# Substitutions in a minibinder against an archaeal flavodoxin-like protein

The target is a flavodoxin-like domain-containing protein from an Asgard group archaeon.

Target sequence: MLNLKVLVAYSTRTNNTKIIAEAIYGEIEFKKEIRKIEELDNLDGYELIFFGFPIESYGPNQEVKDFLKEHSANKKIALFITHGSPEYSDFLAPWLEESKKCLDGSTELLGLFNCQGDVAQFVIDSMSKSDSPTLRYFAQESSKIKGQPDETRINKAKDFANEILNKVI

Starting binder sequence: MTELEEKAIKKLRDEGPEYSEDIARIQYAVIDAYESGVSEEKAEKVLKKGLDALGEILEEAVEEELEKMKQ

Computed backbone of the complex, before any changes:
Amino acid sequence: MLNLKVLVAYSTRTNNTKIIAEAIYGEIEFKKEIRKIEELDNLDGYELIFFGFPIESYGPNQEVKDFLKEHSANKKIALFITHGSPEYSDFLAPWLEESKKCLDGSTELLGLFNCQGDVAQFVIDSMSKSDSPTLRYFAQESSKIKGQPDETRINKAKDFANEILNKVI
Amino acid sequence: MTELEEKAIKKLRDEGPEYSEDIARIQYAVIDAYESGVSEEKAEKVLKKGLDALGEILEEAVEEELEKMKQ
């Protein structure tokens, strides 16, 4: 019988990733912690790490990249990634692959979850006032995804958490 | 906006995923500015400048798509 200690580690800028991190955290019935990566010196002392971040520049931001490069070796990691695209988009695969490349070669990647999140309102507002008719149209499309991640995405994140936990127990 | 223009824009949205990521990049650049203590005025300039540049790129892409549709 394993005595697991589980970490939910995340970086969040506009709250999308935090929502998913909290959903995963709530599913864990083992000893657990939830931390922003700024609060961590490393990933030591955990048998399983859920690690999450938003796509910021066709992949994770530089702080996330550096943290994973330095601290992911010999860890068991499950990724959860938020973005602005529908989950079935063929365009996501390269961005998700860039995220996996941030892991050390010795990392055991147990799985990857991704979901749609919101664009910040101040951006939508500014796009809606743009001289570009195309950006104004995109502002309307971005408004349609307000409320993401929704309950469906939250429930899928919980299913993911249970799937990953089953792999290590 | 014409019906043909709307078709071109929808095609760019559906076939040009990098534009939604470009919007995200602008968003995070502005958030970085706010968090680093740059004035609200400068952060708003970053947002406007980024969106103006993206808007110009998008309008050029729409014009190219419209030309294809006329052939």

All structures and binding outcomes described here are computed predictions, not measurements.

## The edges of the interface

Round 1 substitutes Y to R at position 34, late in the binder's second helix, where the tyrosine has no lasting contact with the target. Predicted binding is essentially unchanged, and the starting design stays. The arginine only grazes target F122. Binder E35 loses its salt bridge to target R13, which suggests that this bridge is dispensable.

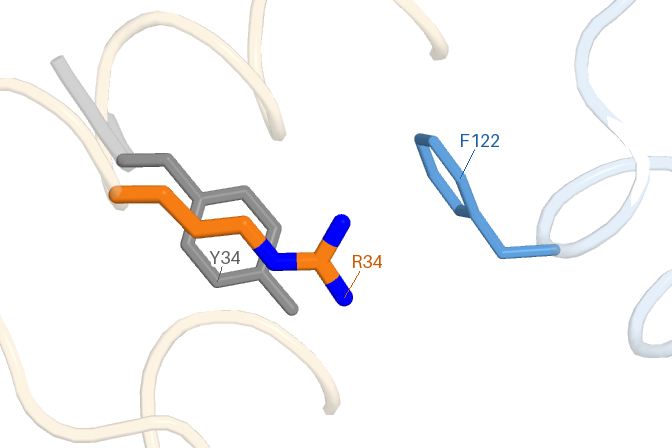
Y to R at position 34 beside target F122, with the old side chain in gray, the new one in orange and target residues in blue. Throughout, dashed lines are the polar contacts of just the one model drawn; the text follows the consensus of the predictions, so the two can differ.

Round 2 tries E to K at position 59, in the third helix. The glutamate lies against target S132 and P133 and hydrogen bonds to S132 and T134, including the T134 backbone. The variant scores about level with the start and is not kept. Lysine finds no steady partner, and binder V62 leaves target T134. The lost hydrogen bonds may be worth little because water can replace them.

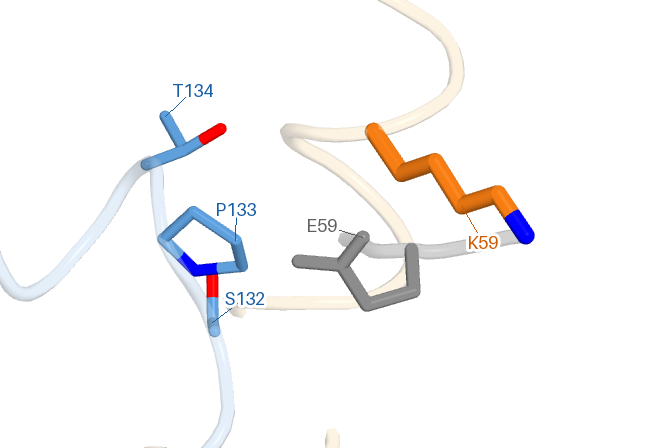
E to K at position 59, with target S132, P133 and T134.

Round 3 makes P to D at position 17, early in the second helix, where proline rests on target F91. The predicted effect is neutral, so proline stays. Aspartate still meets F91, reaches target S85 and hydrogen bonds to S89, while binder R13 loses its salt bridge to target E141. These changes may offset each other.

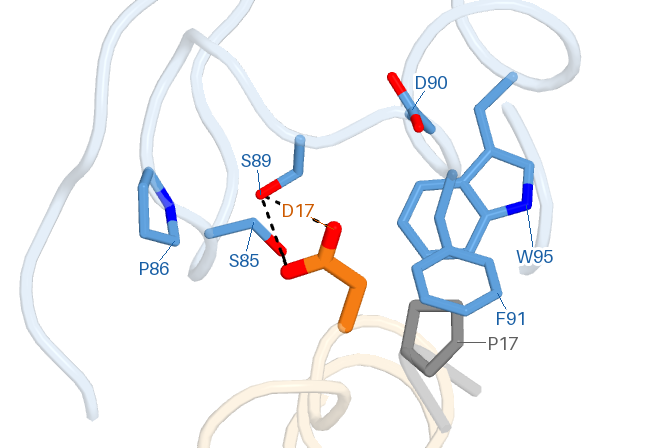
P to D at position 17, with target residues including S85, S89 and F91.

## The middle and far end of the second helix

Round 4 pairs R to L at position 25 with E to D at position 35. The arginine lies against target S57 and Y58, and the glutamate forms the salt bridge to target R13. Predicted binding is greatly reduced, and both substitutions are dropped.

Leucine keeps S57 but loses Y58, and the shorter aspartate hardly reaches R13. Since that bridge disappears without cost in round 1, suspicion falls on leucine, which replaces a positive charge near the target's acidic E56. Neither substitution is tested alone, however.

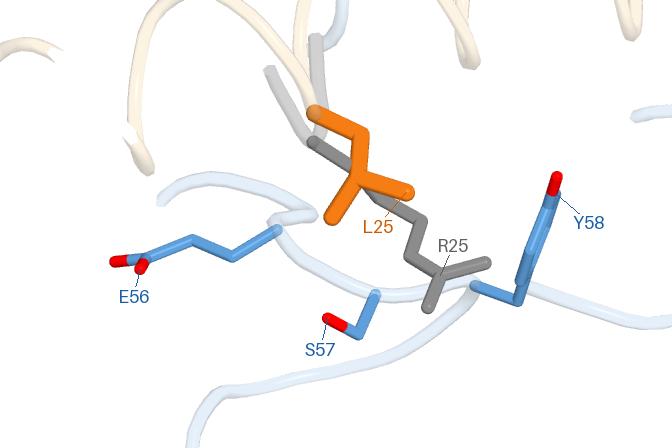
R to L at position 25, with target E56, S57 and Y58.

Round 5 combines I to W at position 23 and Q to E at position 27. The isoleucine touches target M127, while the glutamine contacts target V123 and hydrogen bonds to the A120 backbone. This pair scores far below the starting design and is discarded.

Tryptophan trades M127 for target V119 and F138. Glutamate keeps the glutamine's contacts and adds V119, while binder R25 loses target Y58. A bulky ring could crowd this hydrophobic patch, and a charge among valines could be costly to strip of water. Either or both may be responsible.

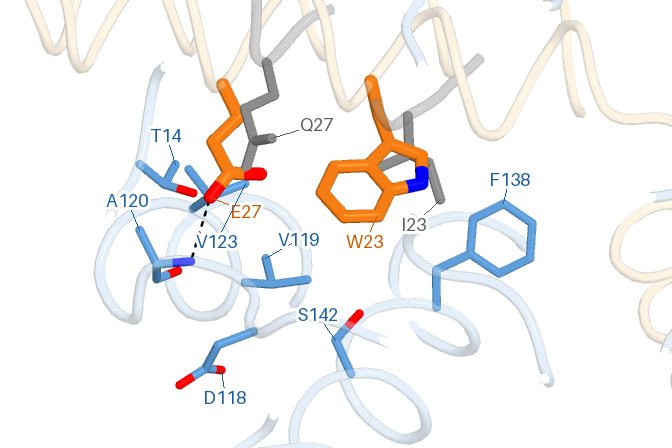
I to W at position 23 and Q to E at position 27, with target residues including V119, A120, V123 and F138.

## Around target Y137 and the S85 loop

Round 6 makes R to Y at position 13, in the first helix, and S to R at position 20, in the second. Binder R13 hydrogen bonds to target Y137, touches F138 and forms a salt bridge with E141. The serine only brushes target S85. Predicted binding is improved, and this becomes the best design so far.

The tyrosine lies against target Y137, F138 and E141, and the new arginine contacts S85 and hydrogen bonds to it. Binder Y19 also meets target F138. Both aromatic packing and a longer reach to the loop are plausible benefits, and the credit cannot be divided.

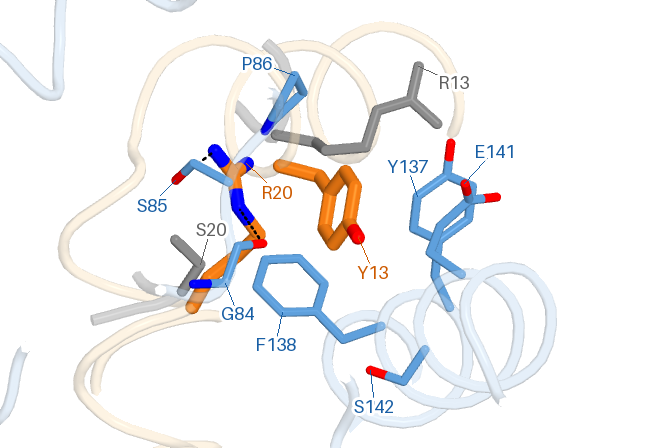
R to Y at position 13 and S to R at position 20, with target residues including S85, Y137, F138 and E141.

Round 7 tries I to M at position 9, a first-helix residue resting against target T134 and Y137. It scores about the same as the best design so far and is not carried forward. Methionine keeps both contacts and adds target P133, but binder Y13 loses target Y137. Either hydrophobic side chain seems adequate here.

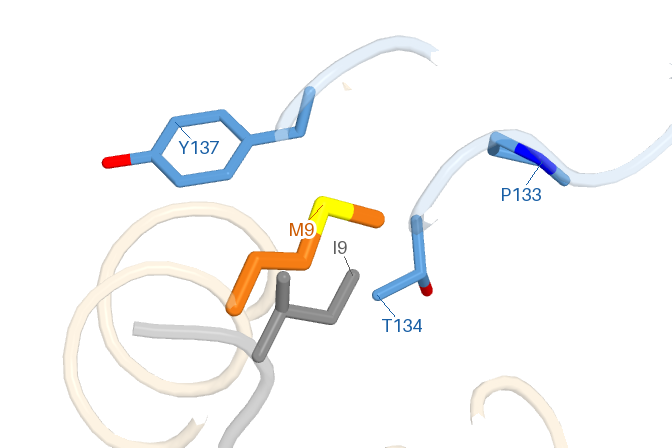
I to M at position 9, with target P133, T134 and Y137.

## The target loops bearing Y58 and R13

Round 8 substitutes R to K at position 25, where arginine now touches target S57. Predicted binding is about unchanged, and arginine stays. Lysine makes only faint contact with S57. Its tolerance fits the idea from round 4 that charge matters more here than close packing, without proving it.

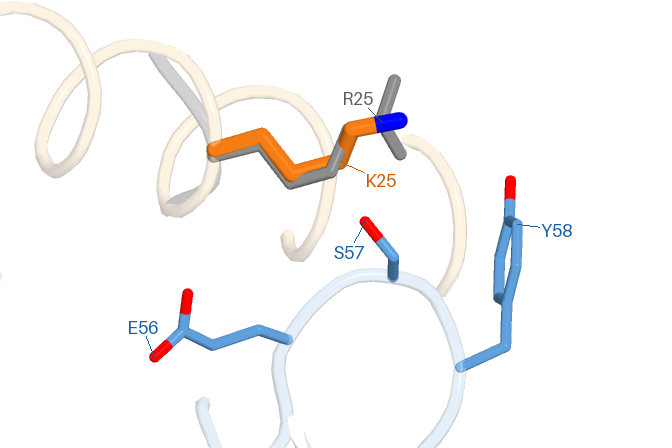
R to K at position 25, with target E56, S57 and Y58.

Round 9 makes E to Q at position 18, early in the second helix and against target Y58. The predicted effect is positive, and the substitution joins the best design so far. Glutamine touches the same tyrosine and binder R25 loses target S57, so the contacts do not explain the gain. Removing a negative charge near an acidic stretch of the target may help.

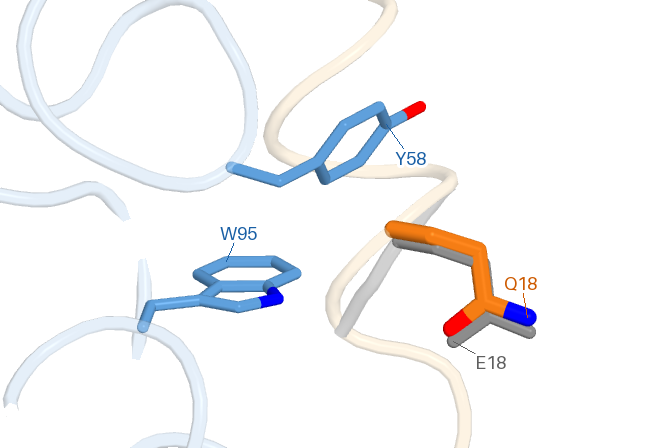
E to Q at position 18, with target Y58 and W95.

Round 10 tries D to Y at position 32, where the second-helix aspartate forms a salt bridge with target R13. The variant scores below the best design so far and is set aside. Tyrosine only skims R13, and binder Y28 loses its backbone hydrogen bond to that residue. New contacts elsewhere, with target P54, S57 and A120, apparently fail to make up for the charge pair.

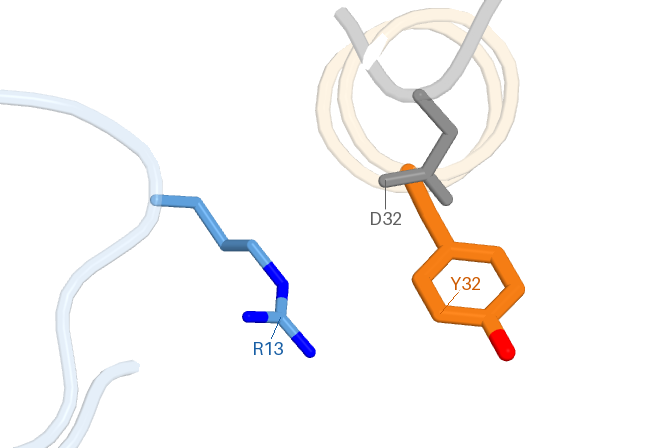
D to Y at position 32, with target R13.

## The target helices bearing F122 and L135

Round 11 makes L to M at position 54, a third-helix residue in light contact with target L135. The predicted effect is negligible, so leucine remains. Methionine's contact is just as light. Binder R20 gains target F138, and binder I23 gains target L135. The backbone hydrogen bond of binder Y28 is lost again, this time without a penalty, which points toward the salt bridge as the important loss in round 10.

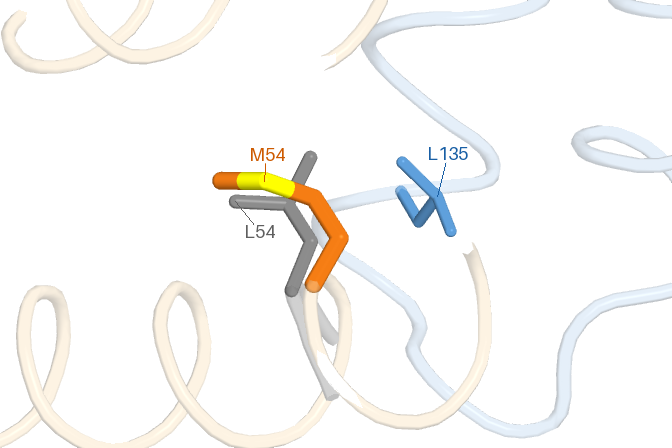
L to M at position 54, with target L135.

Round 12 combines D to I at position 22 with L to I at position 47. The second-helix aspartate hydrogen bonds to target Y58, and the third-helix leucine sits against target F122 and S126. Predicted binding is sharply reduced, and neither substitution is kept.

Binder I22 has no stable target contact, and binder Q18 also loses Y58. Binder I47 keeps the leucine's partners and adds target V123. Weaker engagement of Y58 could contribute, as could the poorer fit of beta-branched side chains in helices, but the pair leaves the cause open.

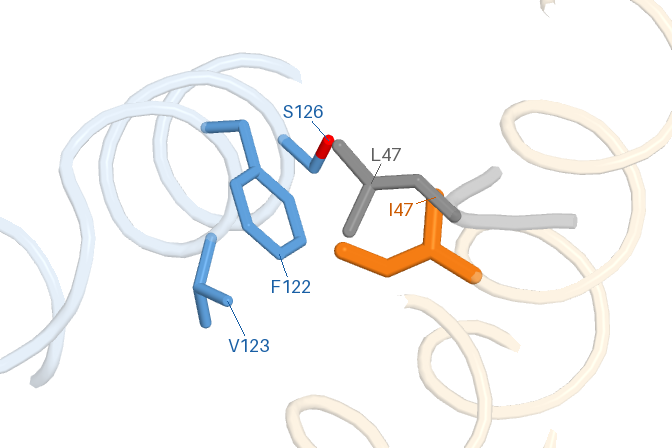
L to I at position 47, with target F122, V123 and S126.

Round 13 substitutes V to D at position 30, where the second helix meets target F122. The predicted effect is negative, and valine stays. Aspartate scarcely contacts the ring, probably because a carboxylate prefers water to a nonpolar surface.

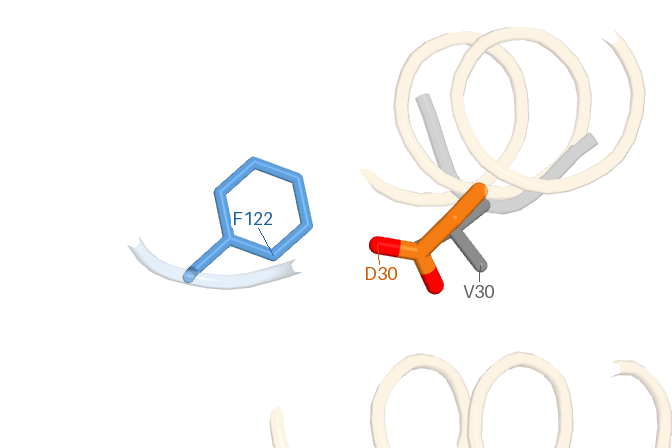
V to D at position 30, with target F122.

## Between target G84 and F122

Round 14 makes A to M at position 24, midway along the second helix, where alanine has no consistent target contact. The variant scores above the best design so far and replaces it. Methionine reaches target G84 and V119. Binder E21 gains target H83 and binder I23 gains V119, although binder Q18 leaves target Y58. The long, flexible side chain likely fills space that alanine leaves empty between the target loops.

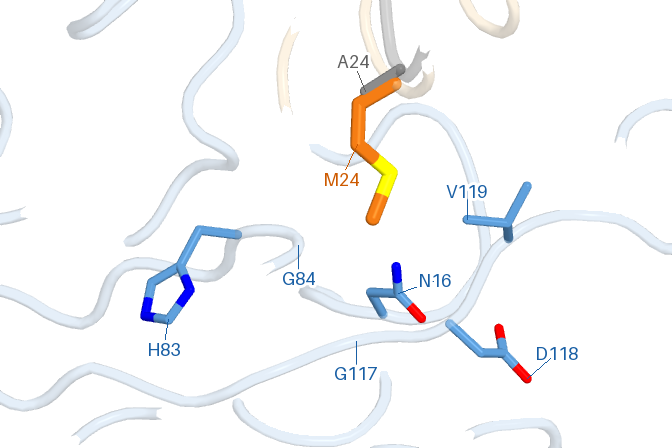
A to M at position 24, with target residues including H83, G84 and V119.

Round 15 pairs E to M at position 21 with D to E at position 22. Binder E21 touches target I55, H83 and W95 and hydrogen bonds to the G84 backbone, while binder D22 hydrogen bonds to target Y58. Predicted binding is effectively unchanged, and the pair is not adopted.

Methionine covers the same target residues plus S85, perhaps replacing the hydrogen bond with packing. Binder R20 shifts from target S85 to P86 and Q116. The new glutamate has no steady partner, so losing the Y58 hydrogen bond is unlikely to explain round 12 by itself.

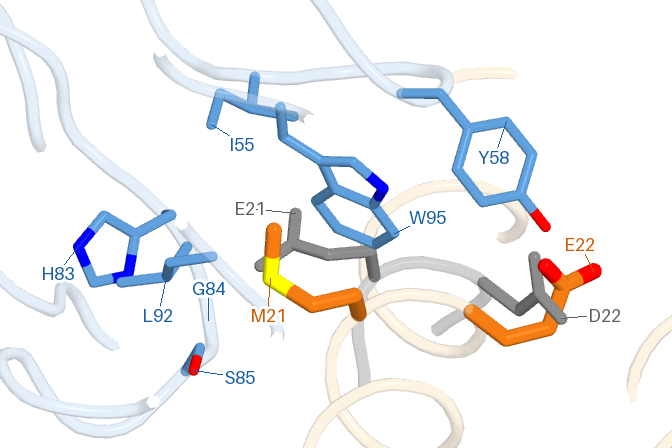
E to M at position 21 and D to E at position 22, with target residues including I55, Y58, H83 and W95.

Round 16 makes R to S at position 20 and I to L at position 23. The arginine lies along target G84 and S85, hydrogen bonding to the latter, and the isoleucine contacts target V119, M127 and F138. Together they have a negative predicted effect and are dropped.

Serine retains only G84, and leucine only M127. Both sites lose reach, which is consistent with a role for arginine in round 6 and for isoleucine in round 5, although none of these rounds isolates either position.

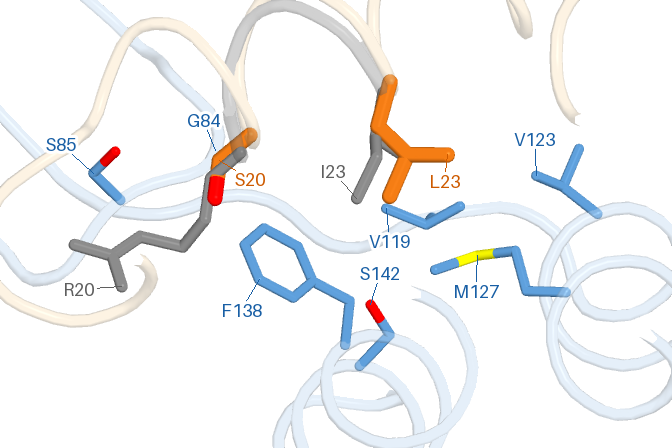
R to S at position 20 and I to L at position 23, with target residues including G84, S85, V119, M127 and F138.

Round 17 repeats Y to R at position 34 on the best design so far, where tyrosine still lacks a steady target contact. The variant scores about level and is not kept. Arginine now rests against target F122, while binder R20 gains target P86 and loses its hydrogen bond to S85. Extra contact at this edge seems to bring little net benefit.

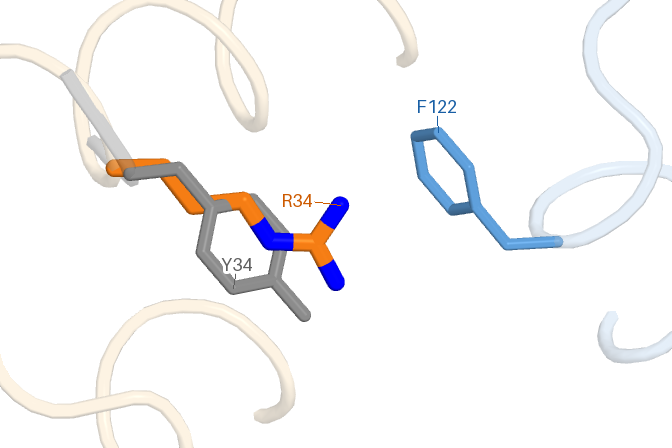
Y to R at position 34, with target F122.

## The whole interface

The best design overall comes from round 14. It carries R to Y at position 13, E to Q at position 18, S to R at position 20 and A to M at position 24. It scores far above the start, and its interface is predicted with confidence.

Final binder sequence: MTELEEKAIKKLYDEGPQYREDIMRIQYAVIDAYESGVSEEKAEKVLKKGLDALGEILEEAVEEELEKMKQ

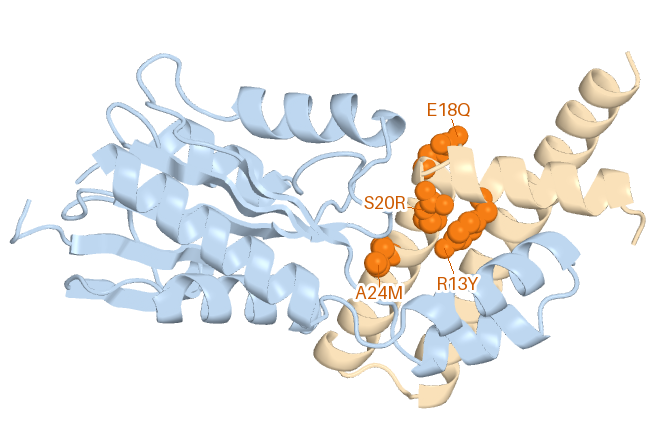
The final complex, with the target in pale blue, the binder in pale orange and side chains that differ from the start as orange spheres.

The predictions favor a binder that covers the target's hydrophobic helices with nonpolar side chains. Binder I23 meets target V119, M127 and F138, and binder V30 and L47 cover target F122. Binder I9, L51 and L58 extend this surface across target T134, L135 and Y137, though the two leucines are never varied. A long hydrophobic residue at binder position 24 is favored for reaching target G84 and V119.

Toward the target's loops, the predictions favor neutral glutamine over glutamate at binder position 18, and an acid at position 32 to pair with target R13. Either arginine or lysine suits position 25. Tyrosine at position 13 and arginine at position 20 are favored as a pair, facing target Y137 and S85 respectively. Binder positions 9, 17, 34, 54 and 59 tolerate the alternatives tried.

The predictions argue against an acid at binder position 30 and against replacing the acid at position 32 with an aromatic ring. They also disfavor, as pairs, binder L25 with D35, W23 with E27, I22 with I47, and S20 with L23.